Biochemist: What are the target and the starting design?

Structural biologist: The target is a FAS1 domain-containing protein from Coemansia, possibly a single domain of it, and the binder is a helical minibinder of 82 residues.

Target: MASQYTFDSGAQGPPALSDVIGQEKSASIAIDAILRSEALVRALSGDSADFASGGGLTLLLPTNRAFQRLDELPADLEQAMARHFVPQALTRAQMAQGAVVSSYRGLAQLRFSAAADGRIYVQADGGGAPVEVRGAGTHASTGVLFLVDALL

Starting design: MDLDELNEKEFEILREFGEEFAENIEEYKDKLSPASIRYLLRLKGTDDRKEFISVFRILAAFMDEEGIDLEEMFEEYYEENR

Computed backbone of the complex, before any changes:
């Protein structure tokens, strides 16, 4: 197929998470799972009422390494991905101050913390060990994403 | 082929493909990463249809990194067994 689609030249805003998430090469498994869910795609695009009141979304995107290390695959991968969607925009400063938030649909309670060296960690209640929240984040018009090397 | 829209006959062909591939694991061990082997073994242990398809997709993603196009192999198997 050689056809090209013309983007709407009237669209002047910054890109949404849906526009940039594919650039995360290390998270292709999670991205594929997310893109198969209409609800999660709408969250990435800013088209979900469930994410409207929080000023944006925080996505804690599991890497392929997170899947490589799993002892047991979640029975429902869509729900597993949804646990990583926080219906509010968080900054690293808020995380360092010890934010406690619910993920989408209340699927997880997530607790953030900072180590003495400045690294930020997140841990789901009833889940495994704390997981590092890596990097400064990929910021978009609909929210921010960070990489994690374990499923929450 | 859209794995989410398989009818029962088509899904049974996918299951048979996965089981046959897993039974021949010794032919592939030198080519497969530990992650691929782990997911191949999970595929054998999966009874649930939705979970089976998810495991198959994850296995296919790891095998693609290893130069093996598992989805294309399934499509060829399917055409021979449809």
């Amino acid at each position: 197929m050689a056809s090209q689609y013309t983007f709407d030249s009237g669209a002047q805003g910054p890109p949404a998470l849906s526009d940039v998430i594919g650039q995360e090469k290390s998270a292709s498994i999670a991205i594929d799972a997310i893109l198969r869910s209409e609800a999660l795609v709408r969250a990435l695009s800013g088209d979900s009422a469930d994410f409207a009141s929080g000023g944006g979304l925080t996505l804690l995107l599991p890497t392929n390494r997170a899947f490589q290390r799993l002892d047991e695959l979640p029975a429902d991968l869509e729900q597993a991905m949804a646990r990583h969607f926080v219906p509010q925009a968080l900054t690293r400063a808020q995380m360092a101050q010890g934010a406690v938030v619910s993920s989408y649909r209340g699927l997880a309670q997530l607790r953030f913390s900072a180590a003495a060296d400045g690294r930020i960690y997140v841990q789901a209640d009833g889940g495994g060990a704390p997981v590092e929240v890596r990097g400064a984040g990929t910021h978009a018009s609909t929210g921010v994403l960070f990489l994690v090397d374990a499923l929450l | 082929m859209d794995l989410d829209e398989l009818n029962e006959k088509e899904f049974e062909i996918l299951r048979e493909f996965g089981e046959e591939f897993a039974e021949n694991i010794e032919e592939y061990k030198d080519k497969l990463s530990p992650a691929s082997i782990r997911y191949l073994l999970r595929l054998k242990g999966t009874d649930d249809r939705k979970e089976f398809i998810s495991v198959f997709r994850i296995l296919a993603a790891f095998m693609d990194e290893e130069g093996i196009d598992l989805e294309e192999m399934f499509e060829e198997y399917y055409e021979e067994n449809r």

All structures and outcomes here come from computation, and none has experimental confirmation.

Biochemist: How does the binder sit?

Structural biologist: Its second helix lies along a target helix and the loop that follows, where binder Arg38, Tyr39 and Arg42 hydrogen-bond to the backbone between target Phe67 and Asp71. From the third helix, binder Val55, Ile58, Ala61 and Phe62 cover a hydrophobic patch formed by target Ile29, Phe67 and Leu73. This is our first working design, and each variant is compared with the working design of the moment.

Biochemist: What happens with Tyr39→Ile and Glu65→Gly?

Structural biologist: The pair is predicted to impair binding, and the binder can no longer be placed reliably. Isoleucine cannot make tyrosine's hydrogen bond to the backbone of target Phe67. Glu65 only grazes target Asn64, but glycine may loosen the third helix, so either substitution could be responsible.

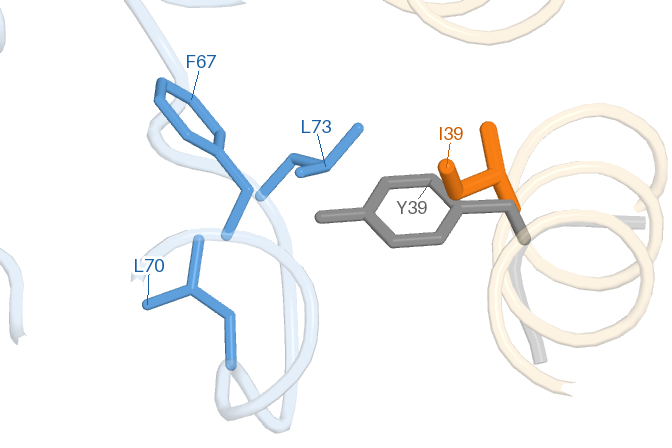
Tyr39→Ile near target Phe67, Leu70 and Leu73, with the old side chain gray, the new one orange and target residues blue. The close-ups each come from a single predicted structure, whose polar contacts are dashed; some don't hold up in repeat predictions, and the text doesn't count them.

Biochemist: And Ser54→Asn?

Structural biologist: The modelled interface improves greatly. In the third helix, serine barely reaches target Leu73 and Leu77, whereas asparagine rests against Leu77. The longer side chain probably fills a gap while staying polar enough for a partly exposed site. This becomes the working design.

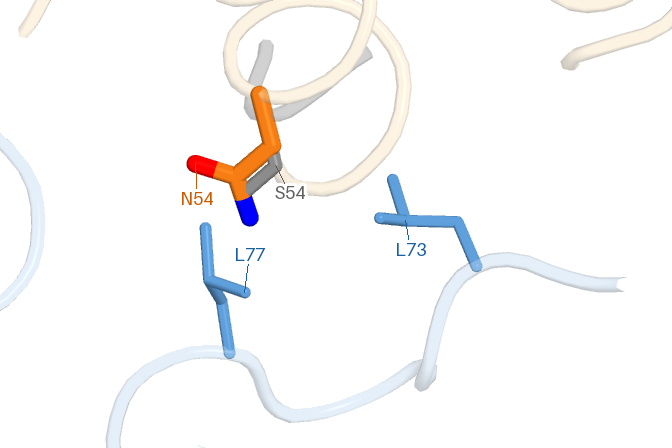
Ser54→Asn beside target Leu73 and Leu77.

Biochemist: What about Glu5→Asp with Tyr39→Phe?

Structural biologist: This variant is much less likely to bind, by the model. Position 5 has no lasting target contact in either form. Phe39 lacks the hydroxyl that bonds to the backbone of target Phe67, and binder Arg42 also loses its bonds to target Leu70 and Asp71. The hydroxyl is the likelier cause, though both positions change.

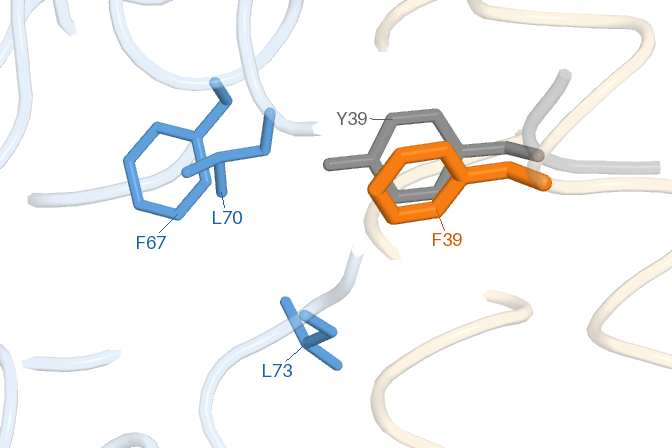
Tyr39→Phe with target Phe67, Leu70 and Leu73.

Biochemist: How do Arg57→His and Glu65→Tyr fare?

Structural biologist: The modelled interface deteriorates sharply, leaving no dependable arrangement. In the working design, Arg57 lies against target Arg36 despite their like charges, and Glu65 now hydrogen-bonds to target Asn64. Rings may fit poorly where these flexible side chains sit, but their effects cannot be separated.

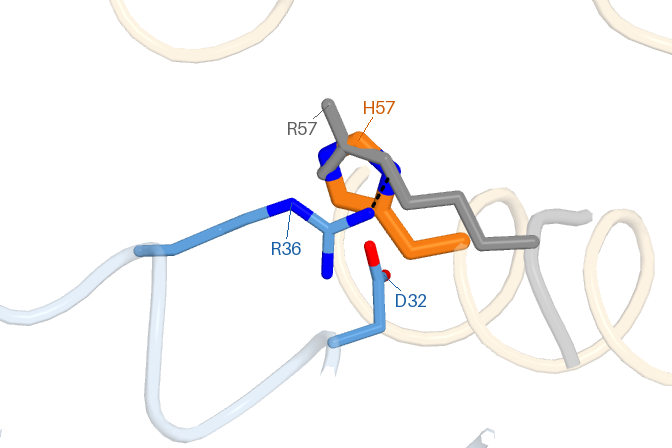
Arg57→His near target Asp32 and Arg36.

Biochemist: Suppose we take Arg57→Lys and Phe62→Tyr.

Structural biologist: Conservative as they look, together they are predicted to impair binding severely, and the binder's position becomes uncertain. Phe62 normally nestles against target Ile29, Phe67 and Gln68, where an added hydroxyl might be hard to accommodate. Lysine keeps the charge but lacks arginine's flat guanidinium group, which can stack on another arginine.

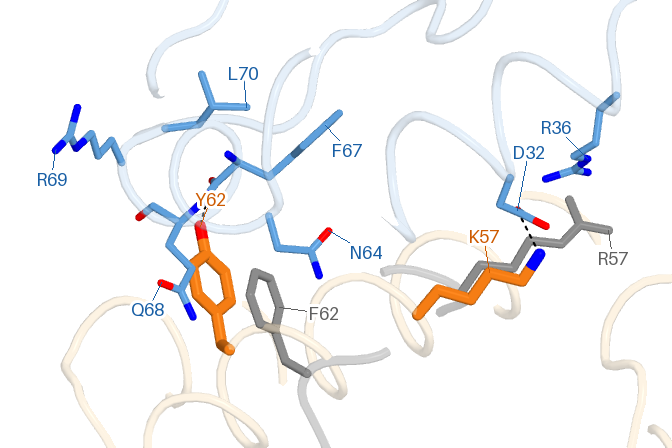
Phe62→Tyr and Arg57→Lys amid target Asp32, Arg36, Asn64, Phe67 and Gln68.

Biochemist: What do Glu51→Arg and Val55→Phe do?

Structural biologist: By the model, binding becomes far less likely, with no trustworthy fit. Glu51 leans on target Ala75, and Val55 now just brushes target Leu73. Reversing a charge near this acidic loop might seem attractive, but the extra bulk at either position could crowd it.

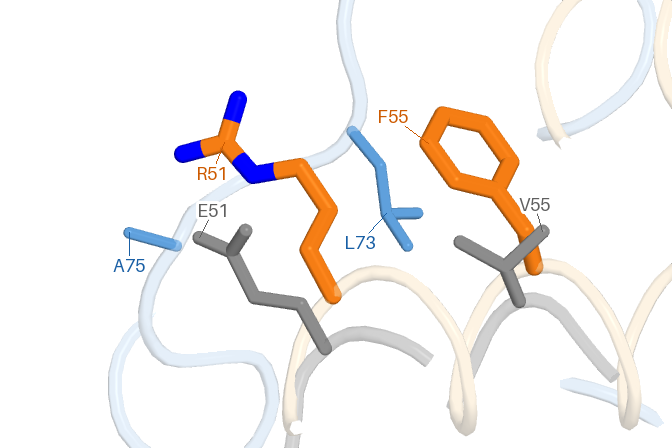
Glu51→Arg and Val55→Phe beside target Leu73 and Ala75.

Biochemist: And Asp4→Thr with Arg38→Gln?

Structural biologist: They are predicted to impair binding greatly, and no clear docking emerges. In the working design, Asp4 forms a salt bridge with target Arg36. Arg38 forms one with target Asp71 and bonds to the backbone of target Gln68 and Leu70. Neutral replacements cannot keep either bridge, which plausibly explains the result.

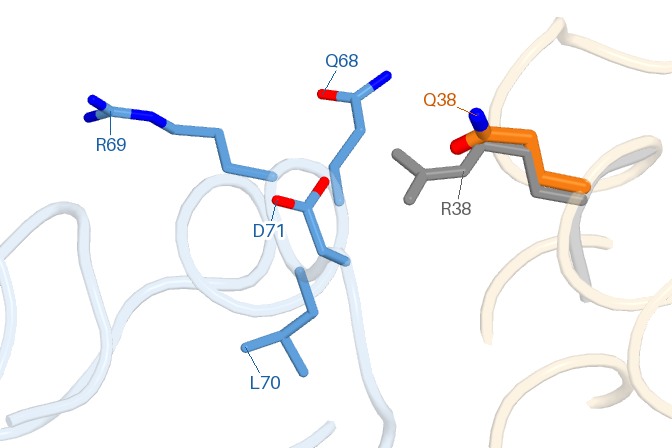
Arg38→Gln with target Gln68, Arg69, Leu70 and Asp71.

Biochemist: What does Tyr39→Phe do alone?

Structural biologist: The modelled interface deteriorates markedly. The bond to the backbone of target Phe67 disappears, the ring only skims Phe67 and Leu70, and binder Arg42 loses its bond to Leu70. This isolates the hydroxyl, which seems both to anchor the tyrosine and to help position its neighbour.

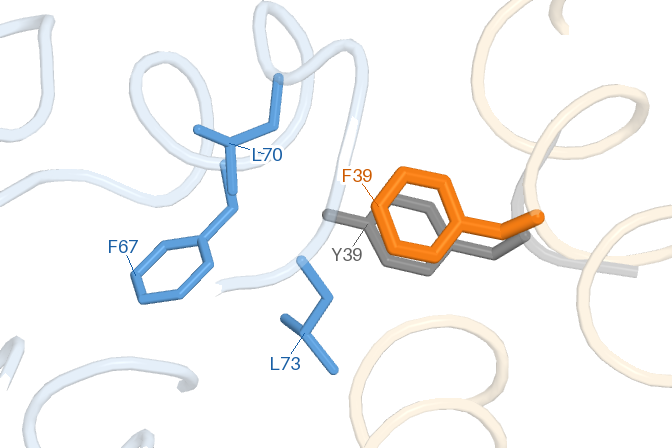
Tyr39→Phe alongside target Phe67, Leu70 and Leu73.

Biochemist: How about Ala35→Ile and Phe62→Val?

Structural biologist: That variant is far less likely to bind, by the model, and its placement is unresolved. Both original residues touch target Gln68. Isoleucine adds bulk at the second helix, while valine may be too short to cover target Ile29 and Phe67 from the third.

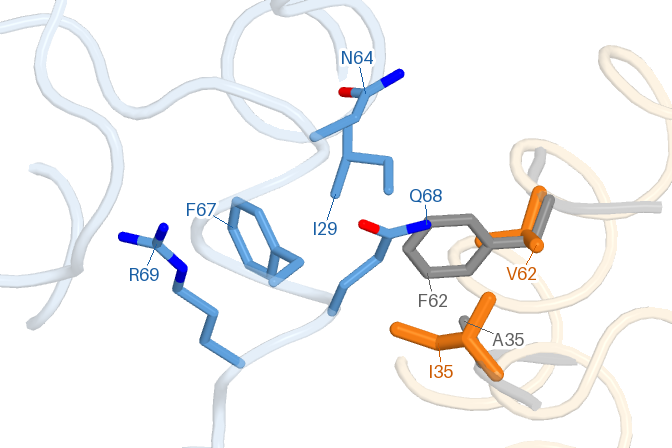
Phe62→Val and Ala35→Ile laid onto the earlier design's pose, near target Ile29, Phe67 and Gln68.

Biochemist: What comes of Arg42→His?

Structural biologist: It is predicted to impair binding. Arginine hydrogen-bonds to the backbone of target Leu70 and Asp71, whereas histidine makes only glancing contact with target Leu73. Its short, rigid side chain apparently finds no replacement bond along the loop.

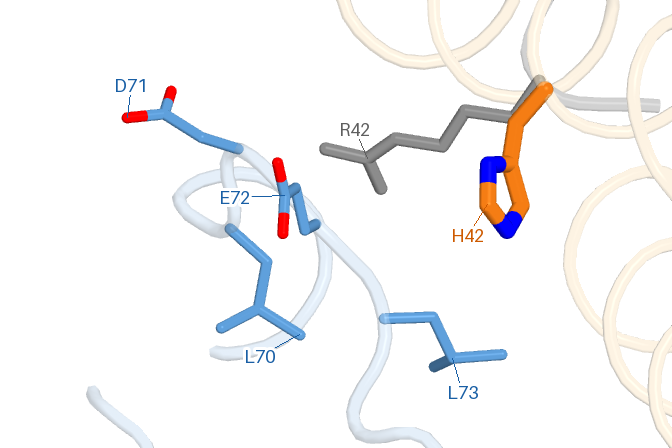
Arg42→His by the target loop from Leu70 to Leu73.

Biochemist: And Asp4→Asn together with Ala61→Pro?

Structural biologist: The modelled interface deteriorates badly, and the binder has no well-defined seat. Asparagine lacks the charge for the salt bridge to target Arg36. Ala61 sits against target Ile29, and proline, with no backbone amide hydrogen, probably distorts the third helix there.

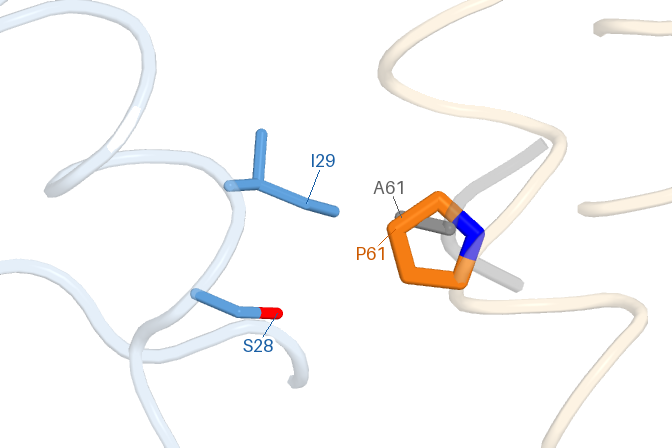
Ala61→Pro next to target Ser28 and Ile29.

Biochemist: What about Glu51→Phe and Phe62→Lys?

Structural biologist: The model makes binding much less likely. The binder shifts to a different pose, where neither new residue holds a target contact. The old contacts, Glu51 with target Ala75 and Phe62 with target Ile29, Phe67 and Gln68, are gone. A charge facing that hydrophobic patch is a plausible cause, though not an isolated one.

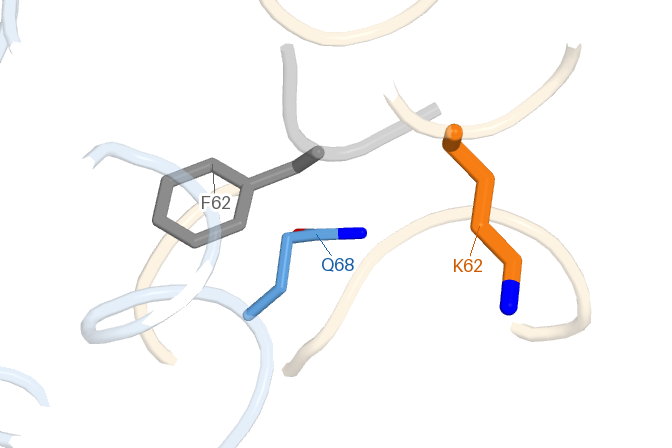
Phe62→Lys near target Gln68, with the old binder laid onto the new pose.

Biochemist: What does Lys9→Glu do?

Structural biologist: Predicted binding is essentially unchanged. Neither residue, in the first helix, keeps any contact with the target, which may be why the charge reversal matters so little. The working design keeps lysine.

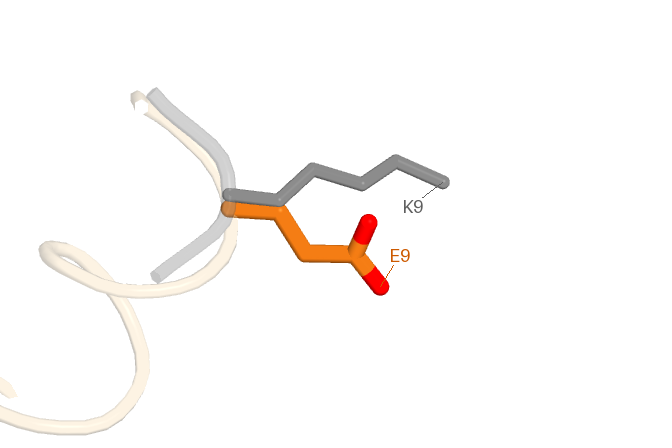
Lys9→Glu, with no target residue close enough to be drawn.

Biochemist: And Arg38→Tyr with Tyr39→Glu?

Structural biologist: These are predicted to impair binding heavily, and no credible complex forms. They replace the side chains that bond to the backbone of target Phe67, Gln68 and Leu70. Tyrosine cannot make the salt bridge to target Asp71, and glutamate would probably be repelled by backbone carbonyl oxygens.

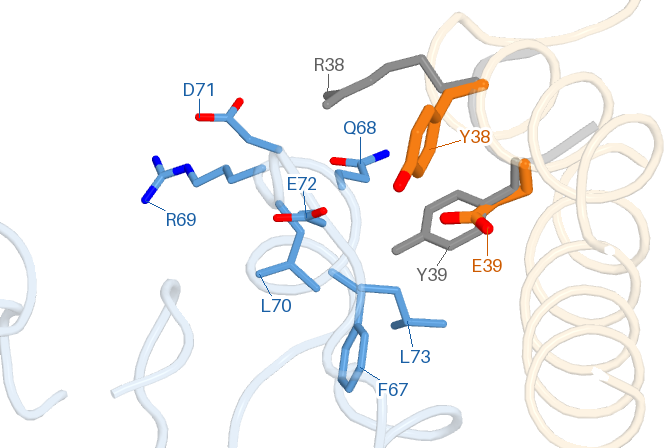
Arg38→Tyr and Tyr39→Glu laid onto the earlier design's pose, along target Phe67 to Leu73.

Biochemist: How do Ala35→Thr and Arg42→Gln fare?

Structural biologist: The modelled interface improves. Thr35 touches target Gln68, as alanine does. Gln42 trades arginine's bonds to target Leu70 and Asp71 for one to the backbone of Leu73, and lies against Glu72 and Leu73. Binder Tyr39 and Val55 also close in on Leu73, and binder Arg38 on Asp71. A snugger fit around the loop may explain the gain, and both substitutions enter the working design.

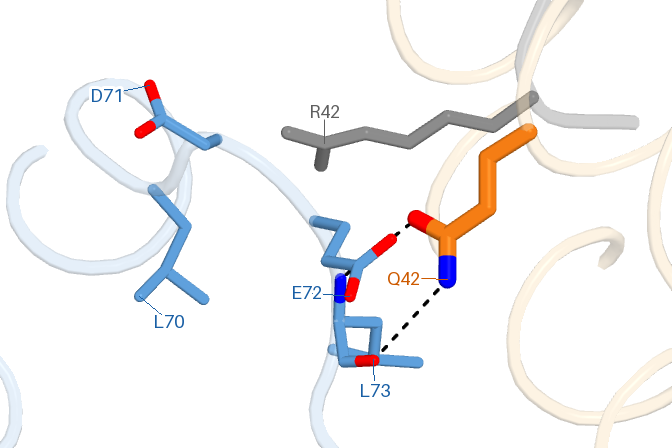
Arg42→Gln with target Leu70, Asp71, Glu72 and Leu73.

Biochemist: What if Thr35→Ala is combined with Phe62→Leu?

Structural biologist: By the model, this is about as likely to bind. Ala35 still meets target Gln68, and Leu62 keeps target Ile29 and Gln68 but loses Phe67. Binder Glu65 gains a hydrogen bond to target Asn64, while binder Arg38 loses its close contact with Asp71. Leucine seems a workable hydrophobic substitute, although the two effects could offset each other. The working design stays as it is.

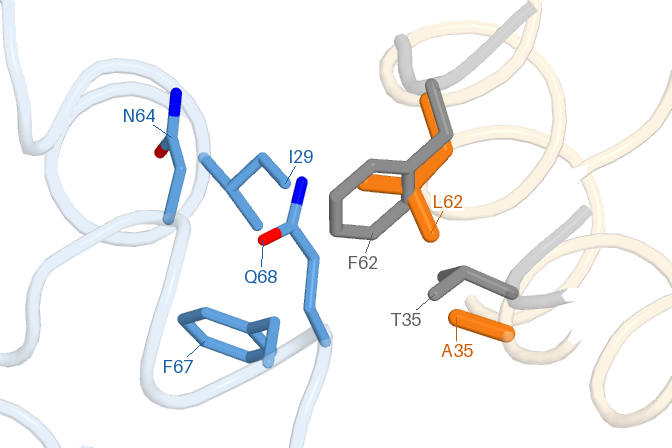
Phe62→Leu and Thr35→Ala among target Ile29, Asn64, Phe67 and Gln68.

Biochemist: And Arg57→Phe?

Structural biologist: It is predicted to impair binding. The ring removes the like-charge pairing with target Arg36 and lies against target Asp32, Ala33 and Arg36, but binder Ile58 loses contact with target Ile29. Perhaps the ring nudges the helix off the hydrophobic patch. Relieving an apparent repulsion need not help.

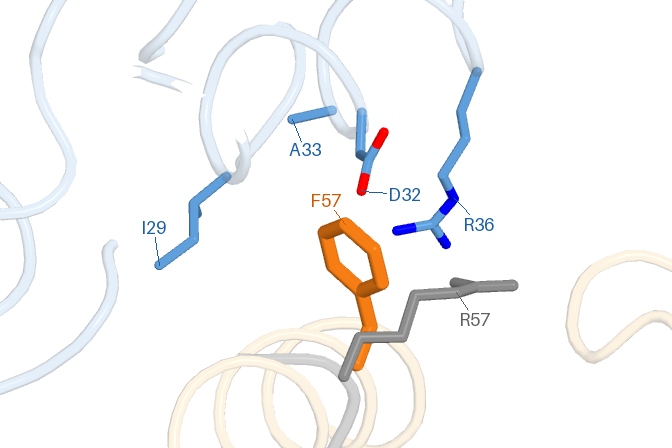
Arg57→Phe near target Ile29, Asp32, Ala33 and Arg36.

Biochemist: What about Lys29→Leu and Ile58→Val?

Structural biologist: This variant is more likely to bind, by the model. Binder position 29 has no lasting target contact before or after. Val58 keeps target Ile29 and Leu73 but no longer reaches Phe67. The contacts do not explain the gain, and neither substitution can be credited alone. Both join the working design.

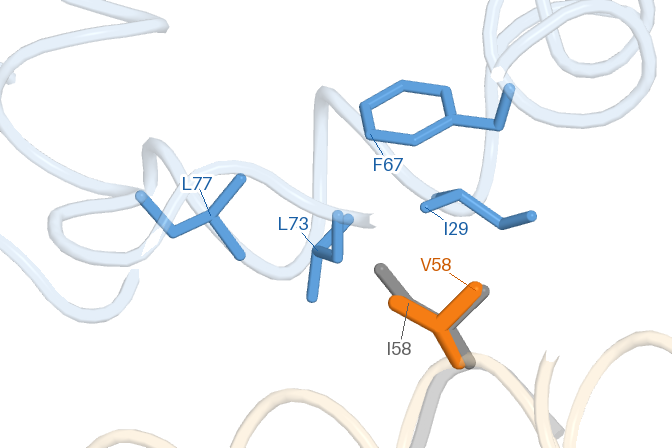
Ile58→Val with target Ile29, Phe67, Leu73 and Leu77.

Biochemist: Which design comes out best overall?

Structural biologist: That one, carrying Lys29→Leu, Ala35→Thr, Arg42→Gln, Ser54→Asn and Ile58→Val. It is much more likely to bind than the starting design, by the model, and its interface is predicted with confidence.

Final design: MDLDELNEKEFEILREFGEEFAENIEEYLDKLSPTSIRYLLQLKGTDDRKEFINVFRVLAAFMDEEGIDLEEMFEEYYEENR

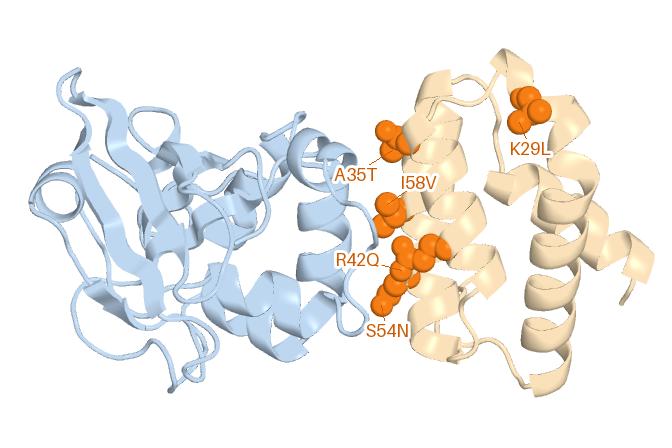
The whole final complex, with the target pale blue, the binder pale orange and side chains that differ from the start as orange spheres.

Biochemist: So what does this target want from a binder?

Structural biologist: The predictions favor hydrogen bonds to its exposed backbone, next to a well-fitted hydrophobic contact. On the binder's second helix, that means tyrosine at 39 for target Phe67, arginine at 38 for target Gln68 and Leu70, and a flexible hydrogen-bonding residue at 42, with glutamine in the best design. Position 35 accepts alanine or threonine.

On the third helix, they favor asparagine over serine at 54, against target Leu77. Val55, Val58, Ala61 and a sizeable hydrophobic residue at 62, phenylalanine or perhaps leucine, cover target Ile29, Phe67 and Leu73. Binder Asp4 and Arg57 are worth keeping beside target Arg36, though Asp4 only ever changes in pairs.

The clearest things to avoid are losing the Tyr39 hydroxyl, histidine at 42 and phenylalanine at 57. On the weaker evidence of paired substitutions, the predictions also disfavor replacing Arg38, adding bulk at 35, 51 or 55, proline at 61, and a small, polar or charged residue at 62.